The target is a retropepsin-like domain-containing protein from Riflebacteria bacterium, possibly a single domain of it: MRDELPTIRAAVRGPLGRVKLTRVVVDSGSSMTIMDSGFAASIDLTADRACGDSRIRGPTGPSLGYRIIAPTIGVLGRILADHEIRVHDLTEDMEIDGVIGMDVLGRGKLILDTPEHTVEFHWK

The starting design is an 86-residue minibinder: RLKVFLSKDMTKEQALNIAIKLIQYSEDGEAFLSKDGKLIIEIITKNGDKITITFDLKKKEFEIRIKDKDGKELKKSGKPETLVLD

Predicted starting complex, target first:
Amino acid sequence: MRDELPTIRAAVRGPLGRVKLTRVVVDSGSSMTIMDSGFAASIDLTADRACGDSRIRGPTGPSLGYRIIAPTIGVLGRILADHEIRVHDLTEDMEIDGVIGMDVLGRGKLILDTPEHTVEFHWK
Amino acid sequence: RLKVFLSKDMTKEQALNIAIKLIQYSEDGEAFLSKDGKLIIEIITKNGDKITITFDLKKKEFEIRIKDKDGKELKKSGKPETLVLD
């Protein structure tokens, strides 16, 4: 998946004001935006602040995580306020911090050039 | 290319939005509150320069420092200006 999909740079702000560069895969096959648990913890998006639980199907079976509101996400040329994400353990050997899903991508026109590993996105 | 205006009159929310834009445009970066209550933005540009922006929200002061990849100081300023990133 990651090897076939482009990775883009975003920035995410946590509830205590920490902001970090967030490397994300653009994945129209995911219904929701997902952040790695280790990365989320580094910006204080921790389970004690969660608004609910989350369950997704992973490569080795179900993955359990949580839903949480990210105060700010800068991605694809816009700043999103109070955006709900899911937090799950992701593999660190892919060097990604998360996945941008259809909750964001469905708000515009996505053009992928997979041979060039490039992304164009036009907000509607 | 990204252009952001920096001044001492930024609110915390304005400074955080600047951090979002700068970090997203950078090779690497983060922002955080220091122990003495300053908002610090640290980024590494695509050319390897390190830019540190410090907002003292209580004293209404800010500073920008730019160092090259070898640690040599290229700039230190507290005057209002537009920072440009390619």
């Amino acid at each position: 998946m990651r090897d076939e999909l482009p990775t883009i740079r975003a920035a995410v702000r946590g509830p205590l004001g920490r902001v970090k560069l967030t490397r994300v895969v653009v994945d129209s096959g995911s219904s929701m935006t997902i952040m790695d648990s280790g990365f989320a913890a580094s910006i204080d998006l921790t389970a004690d602040r969660a608004c609910g639980d989350s369950r997704i199907r992973g490569p080795t079976g179900p993955s359990l995580g949580y839903r949480i509101i990210a105060p700010t996400i800068g991605v694809l040329g816009r700043i999103l306020a109070d955006h709900e994400i899911r937090v799950h353990d992701l593999t660190e050997d892919m060097e990604i911090d998360g996945v941008i899903g259809m909750d964001v991508l469905g708000r515009g026109k996505l053009i992928l050039d997979t041979p060039e590993h490039t992304v164009e996105f036009h907000w509607k | 290319r990204l252009k952001v205006f920096l001044s001492k009159d930024m609110t915390k929310e304005q400074a955080l939005n600047i951090a979002i834009k700068l970090i997203q445009y950078s090779e690497d970066g983060e922002a955080f509150l220091s122990k003495d209550g300053k908002l610090i933005i640290e980024i590494i540009t695509k050319n390897g320069d390190k830019i540190t922006i410090t907002f003292d929200l209580k004293k209404k002061e800010f500073e920008i420092r730019i160092k090259d990849k070898d640690g040599k100081e290229l700039k230190k300023s507290g005057k209002p200006e537009t920072l440009v990133l390619d």

The site is mostly β-strand, with a hydrophobic patch formed by target A11, V19, L21 and I79 and bordered by basic residues. The binder lays its first helix across the patch, while its second strand pairs with the target backbone at V19 and L21. All structures and outcomes here are computed predictions, and none has been checked by experiment. Each mutant is made from and compared with the reference, the best design so far.

## E13Q and I20H

This mutant is predicted to impair binding severely. In the starting design, binder E13 forms a salt bridge with target R13, and binder I20 sits among target A11, V19, T72 and I79. The mutant cannot be placed reliably, possibly because a polar histidine ring suits this largely hydrophobic surface poorly.

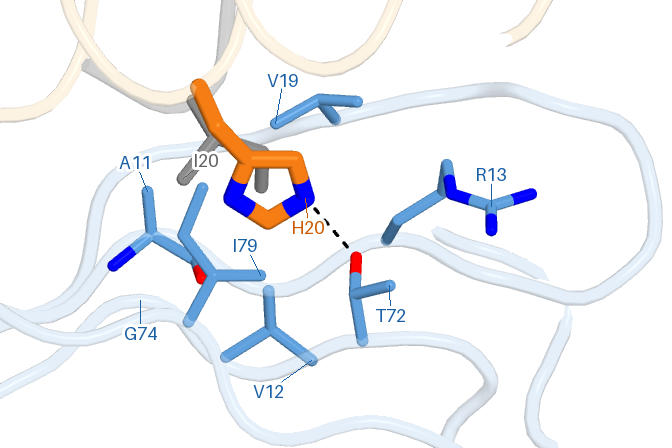
I20H, with the old side chain in gray, the new one in orange and target residues, including A11, V19, T72 and I79, in blue. The close-ups each come from a single predicted structure, whose polar contacts are dashed; the text follows the consensus of the predictions, so the two can differ.

## N17D and D28E

The modelled interaction gets much weaker. Binder N17 rests against target I79, which D17 only grazes. Binder D28 forms a salt bridge with target R23, whereas E28 merely brushes target L21, so keeping the charge does not preserve the pairing. Either loss could contribute.

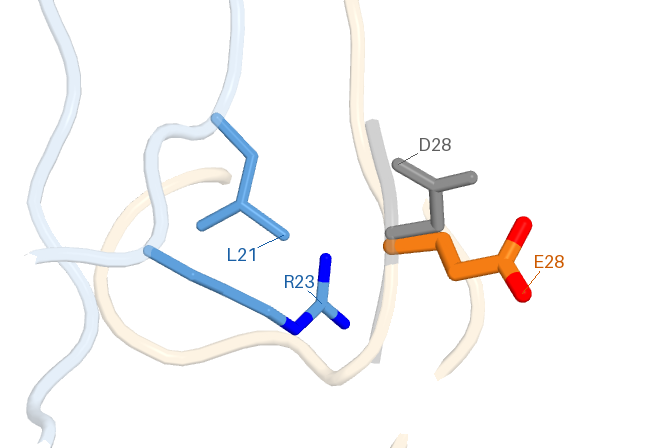
D28E beside target L21 and R23.

## L16I and E30R

This pair is expected to give a far weaker binder. Binder L16 and E30 lie against target R13 and K20 respectively, but no dependable arrangement emerges for the mutant. Arginine may be repelled by this basic stretch, and β-branched isoleucine may fit the helix less well.

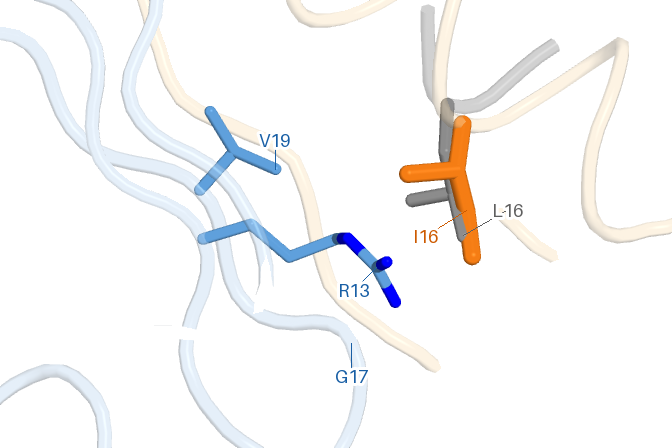
L16I near target R13, G17 and V19.

## S26Y and A31Y

The double tyrosine mutant greatly underperforms in silico. Binder S26, in a loop, lightly touches target R9 and L21, while binder A31 lies against target V19 and hydrogen-bonds to it backbone to backbone. The new contacts are uncertain, but the paired strands may leave no room for a ring at position 31.

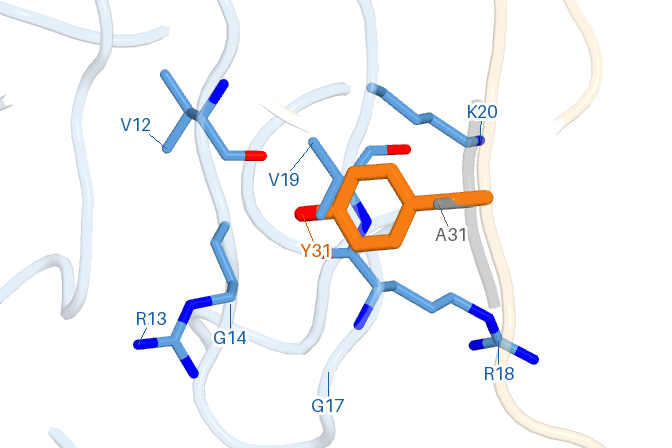
A31Y laid onto the reference pose, near target G17, R18, V19 and K20.

## I20V and I23V

Shortening these two helix residues is predicted to improve binding, and the mutant becomes the reference. Binder V20 keeps target V19, T72 and I79 but gives up A11. Binder V23 keeps target A11, V19 and L21 and adds K20. Elsewhere, binder K21 gains contact with target I79 and binder Q24 with target V75, while binder E30 leaves target K20. The smaller hydrophobic side chains may let the helix settle more snugly, though neither change can be credited alone.

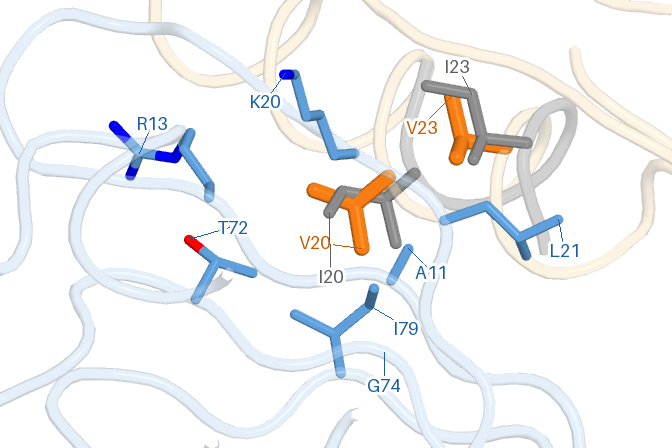
I20V and I23V among target A11, K20, L21, T72 and I79.

## L16W and A19L

This mutant is expected to be a much weaker binder. Binder W16 retains target R13 and reaches G17 and V19, while binder L19 loses alanine's faint contact with target V19. New backbone bonds form, including one from binder L33 to target G17, but binder G29 loses its bond to target L21 and binder Q24 leaves target V75. The added bulk may shift the binder out of its better fit.

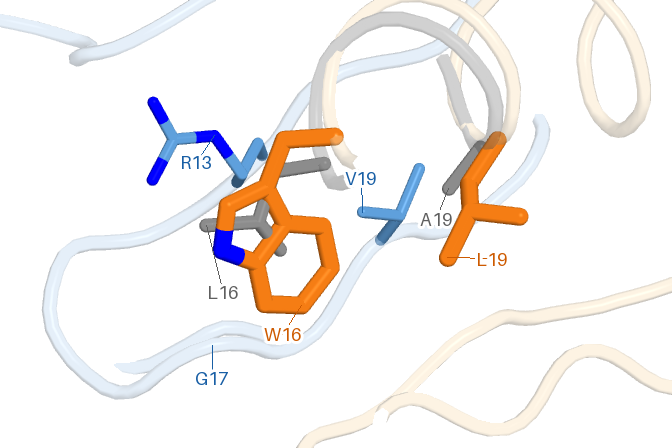
L16W and A19L beside target R13, G17 and V19.

## Q24L and S26E

Here the modelled interaction gets weaker. Binder Q24 contacts target A10, G74 and V75; leucine trades V75 for R9 and A11. Binder E26 keeps serine's backbone hydrogen bond to target R9. The cost may lie nearby, as binder E27 loses its salt bridge with target R9 and binder G29 its backbone bond with target L21.

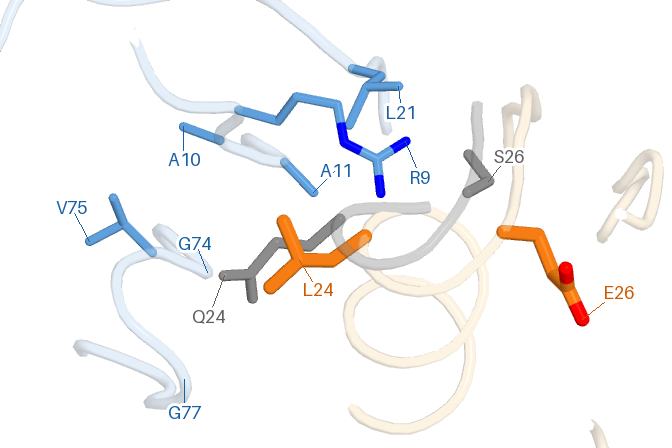
Q24L and S26E with target R9, A10, A11, G74 and V75.

## A19F and E27Q

Together these changes are predicted to impair binding sharply. Binder A19 only skims target V19, whereas binder E27 makes a salt bridge with target R9 and a backbone hydrogen bond to target R23. The mutant has no reliable placement, which could reflect the lost charge, crowding by phenylalanine, or both.

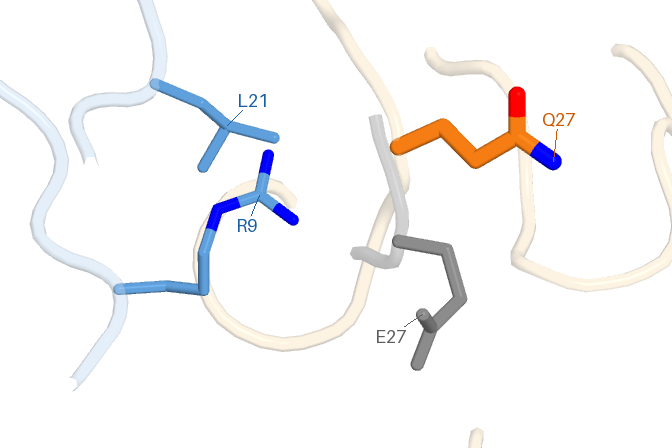
E27Q next to target R9 and L21.

## E13N and A31I

In silico, this mutant underperforms by a wide margin. It removes the charge that pairs with target R13 and puts a branched side chain where alanine meets target V19. Crowding of the paired strands is plausible, but the complex is too uncertain to show it.

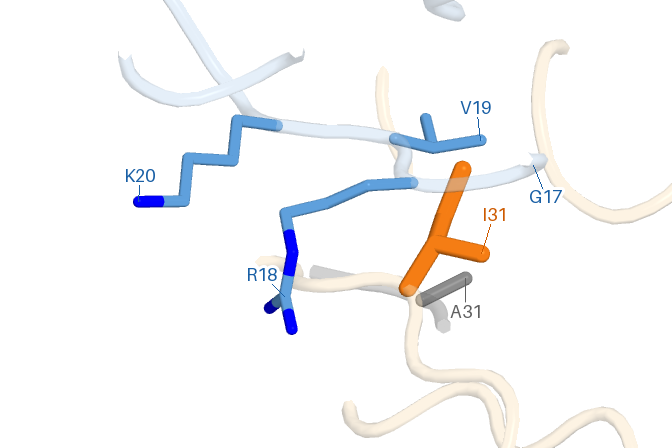
A31I superimposed on the reference pose, with target G17 through K20.

## E30Q and A31L

A far weaker binder is expected. In the reference, binder E30 forms a salt bridge with target R18, next to the backbone pairing of binder A31 with target V19. No trustworthy pose is found for the mutant, and lost charge and extra bulk are both possible causes.

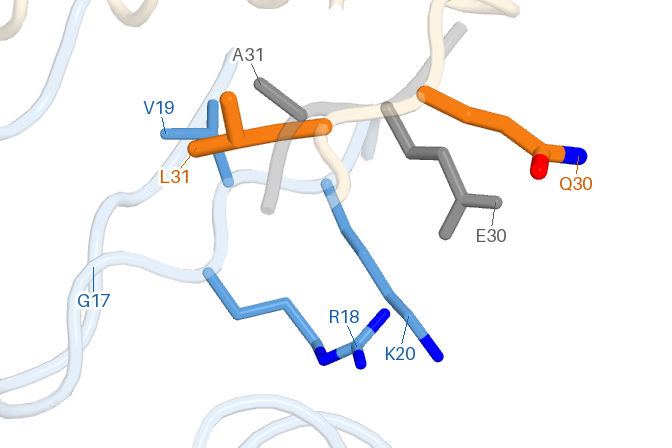
A31L and E30Q laid onto the reference pose, beside target R18, V19 and K20.

## S26Y and E30K

The modelled interaction becomes far weaker. Binder S26 makes a backbone hydrogen bond to target R9 in the reference, and binder E30 pairs with target R18. The mutant's contacts cannot be assigned, but lysine would face a like charge and tyrosine may disturb the loop.

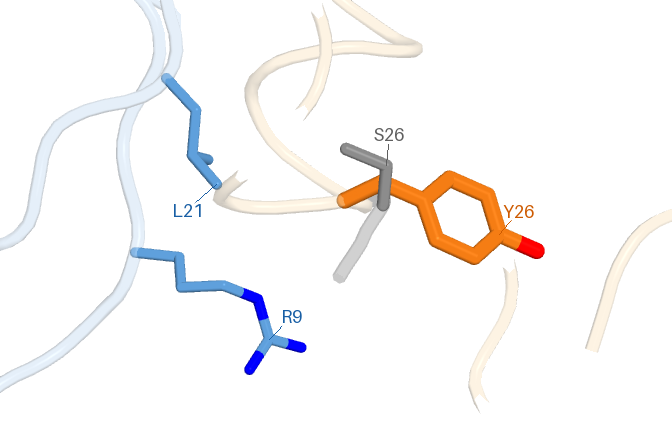
S26Y overlaid on the reference pose, near target R9 and L21.

## Y25L and L33A

These changes are predicted to impair binding greatly. Binder Y25 has no lasting target contact, and L25 just grazes target R9. Binder L33 rests on target G17, a contact that alanine loses. That loss may matter, as may a role for tyrosine in the binder's own fold.

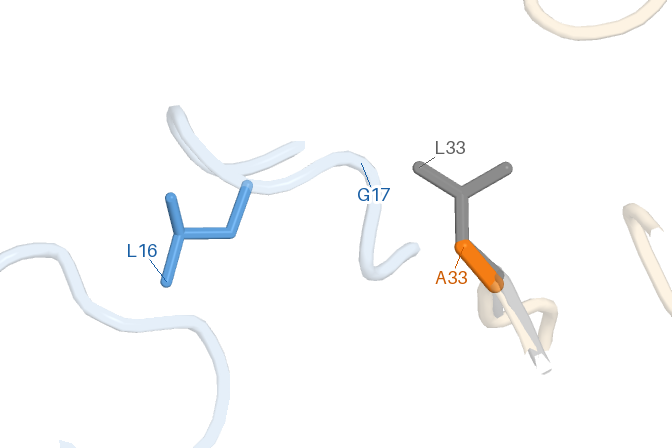
L33A beside target L16 and G17.

## E13M and L39V

Predicted binding is essentially unchanged, and the reference stays. Binder M13 only brushes target R13 in place of the salt bridge, and binder position 39, in the third strand, has no persistent target contact with either side chain. This suggests that the salt bridge is dispensable.

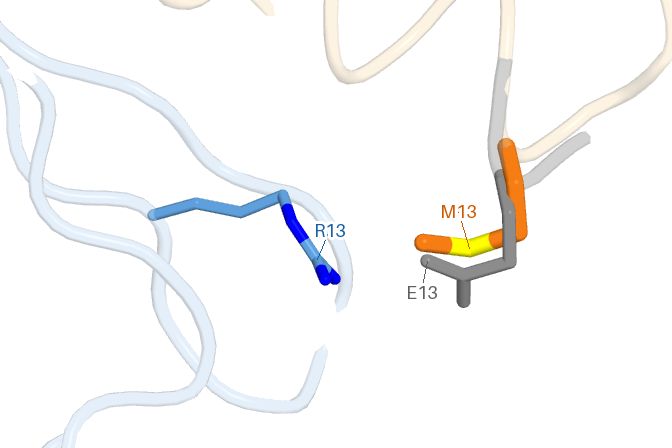
E13M next to target R13.

## E13K and D28E

This mutant underperforms in silico. Binder K13 loses contact with target R13, while binder position 28 skims target L21 before and after. Since methionine appears tolerated at position 13, charge repulsion or D28E is a likelier cause than the missing salt bridge alone.

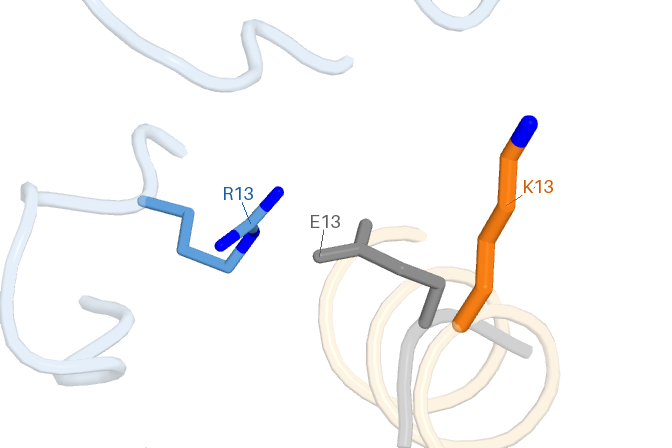
E13K next to target R13.

## A19L and E30Q

The pair is expected to make a much weaker binder. Glutamine cannot keep the salt bridge with target R18, and leucine adds bulk where alanine scarcely meets target V19. No convincing complex emerges, and neither change has appeared alone, so their effects cannot be separated.

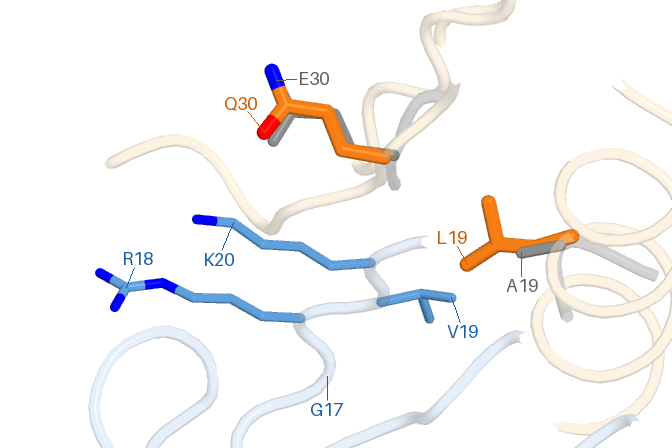
E30Q and A19L with target G17, R18, V19 and K20.

## K21R and Q24E

The modelled interaction gets stronger, and both changes join V20 and V23 in the reference. Binder R21 lies against target I79, as lysine does. Binder E24 keeps target A10, G74 and V75 and adds hydrogen bonds to the backbone of target L76 and G77. A carboxylate is a good acceptor for a loop's backbone NH groups, which may explain the gain, although arginine could also contribute.

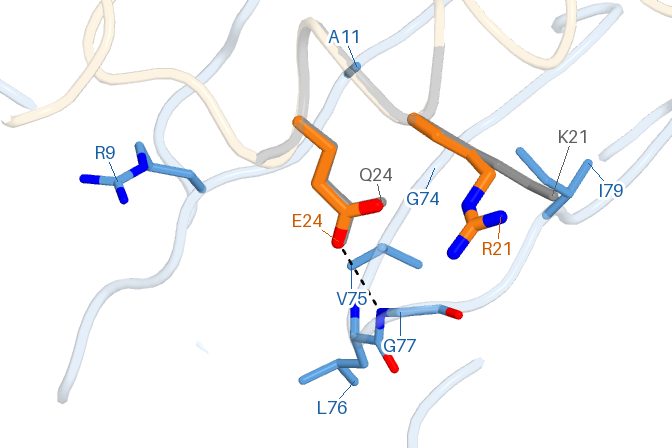
Q24E and K21R near target G74, V75, L76, G77 and I79.

## R21Q and V23I

This mutant performs about the same in silico and is not carried forward. Binder Q21 still meets target I79, and binder I23 keeps target A11, V19 and L21 but drops K20. Target I79 exchanges binder V20 for N17, binder L16 gains target G17, and binder E24 adds a hydrogen bond to the backbone of target V75. The gains and losses appear to balance.

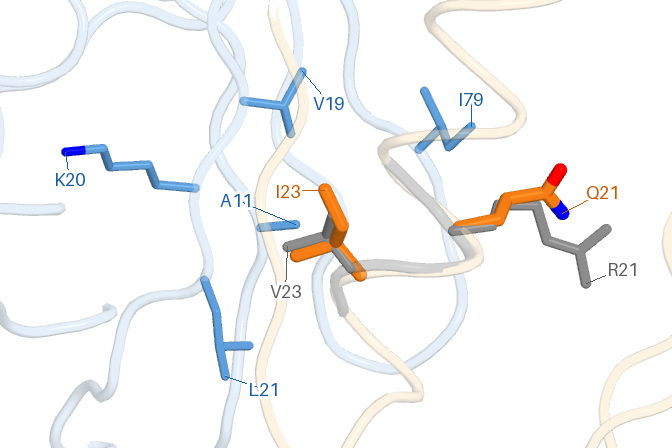
V23I and R21Q among target A11, V19, K20, L21 and I79.

## S26F and A31F

The two phenylalanines are predicted to impair binding severely. They replace small residues that make backbone hydrogen bonds to target R9 and V19, and the mutant cannot be positioned with confidence. As with the tyrosines, the rings may simply not fit.

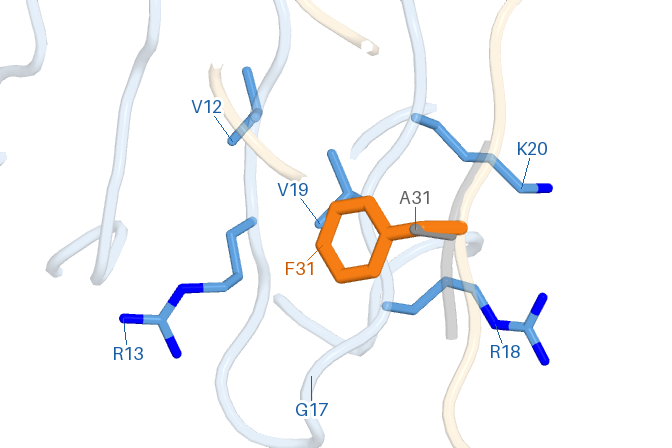
A31F laid onto the reference pose, near target G17, R18, V19 and K20.

## What the target wants

The best design carries I20V, K21R, I23V and Q24E: RLKVFLSKDMTKEQALNIAVRLVEYSEDGEAFLSKDGKLIIEIITKNGDKITITFDLKKKEFEIRIKDKDGKELKKSGKPETLVLD

It is expected to be a far stronger binder than the starting design, and its interface is modelled with confidence.

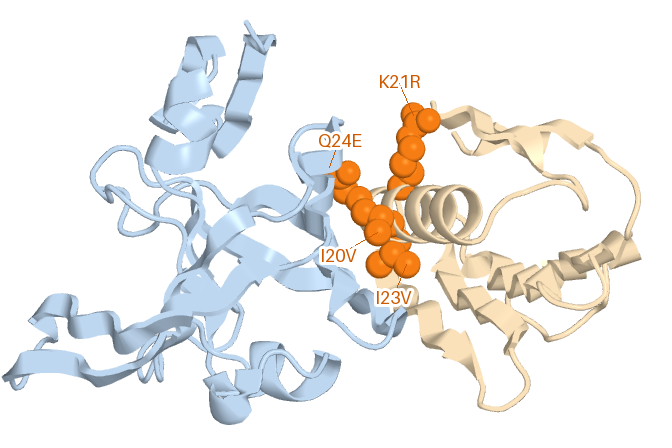
The final complex, with the target in pale blue, the binder in pale orange and the side chains changed from the start as orange spheres.

The predictions favor a helix with compact hydrophobic side chains over target A11, V19, L21 and I79: valine at binder position 20, and valine or isoleucine at 23. They favor glutamate at binder position 24, reaching the backbone of target L76 and G77, alongside arginine or glutamine at 21 against target I79. Because the changes come in pairs, these individual preferences are inferences.

Beside the helix, the favored designs keep binder G29 and A31 paired with the backbone of target L21 and V19. They also keep a small residue at binder position 26, acidic binder E27 and E30 facing target R9 and R18, and binder L33 against target G17. The salt bridge from binder E13 appears optional.

The predictions argue against enlarging binder A19 or A31, placing an aromatic ring at 16, 20 or 26, and neutralizing or reversing the charge at 30. Extra contacts do not appear to compensate when the pairing of binder G29 with target L21 is lost.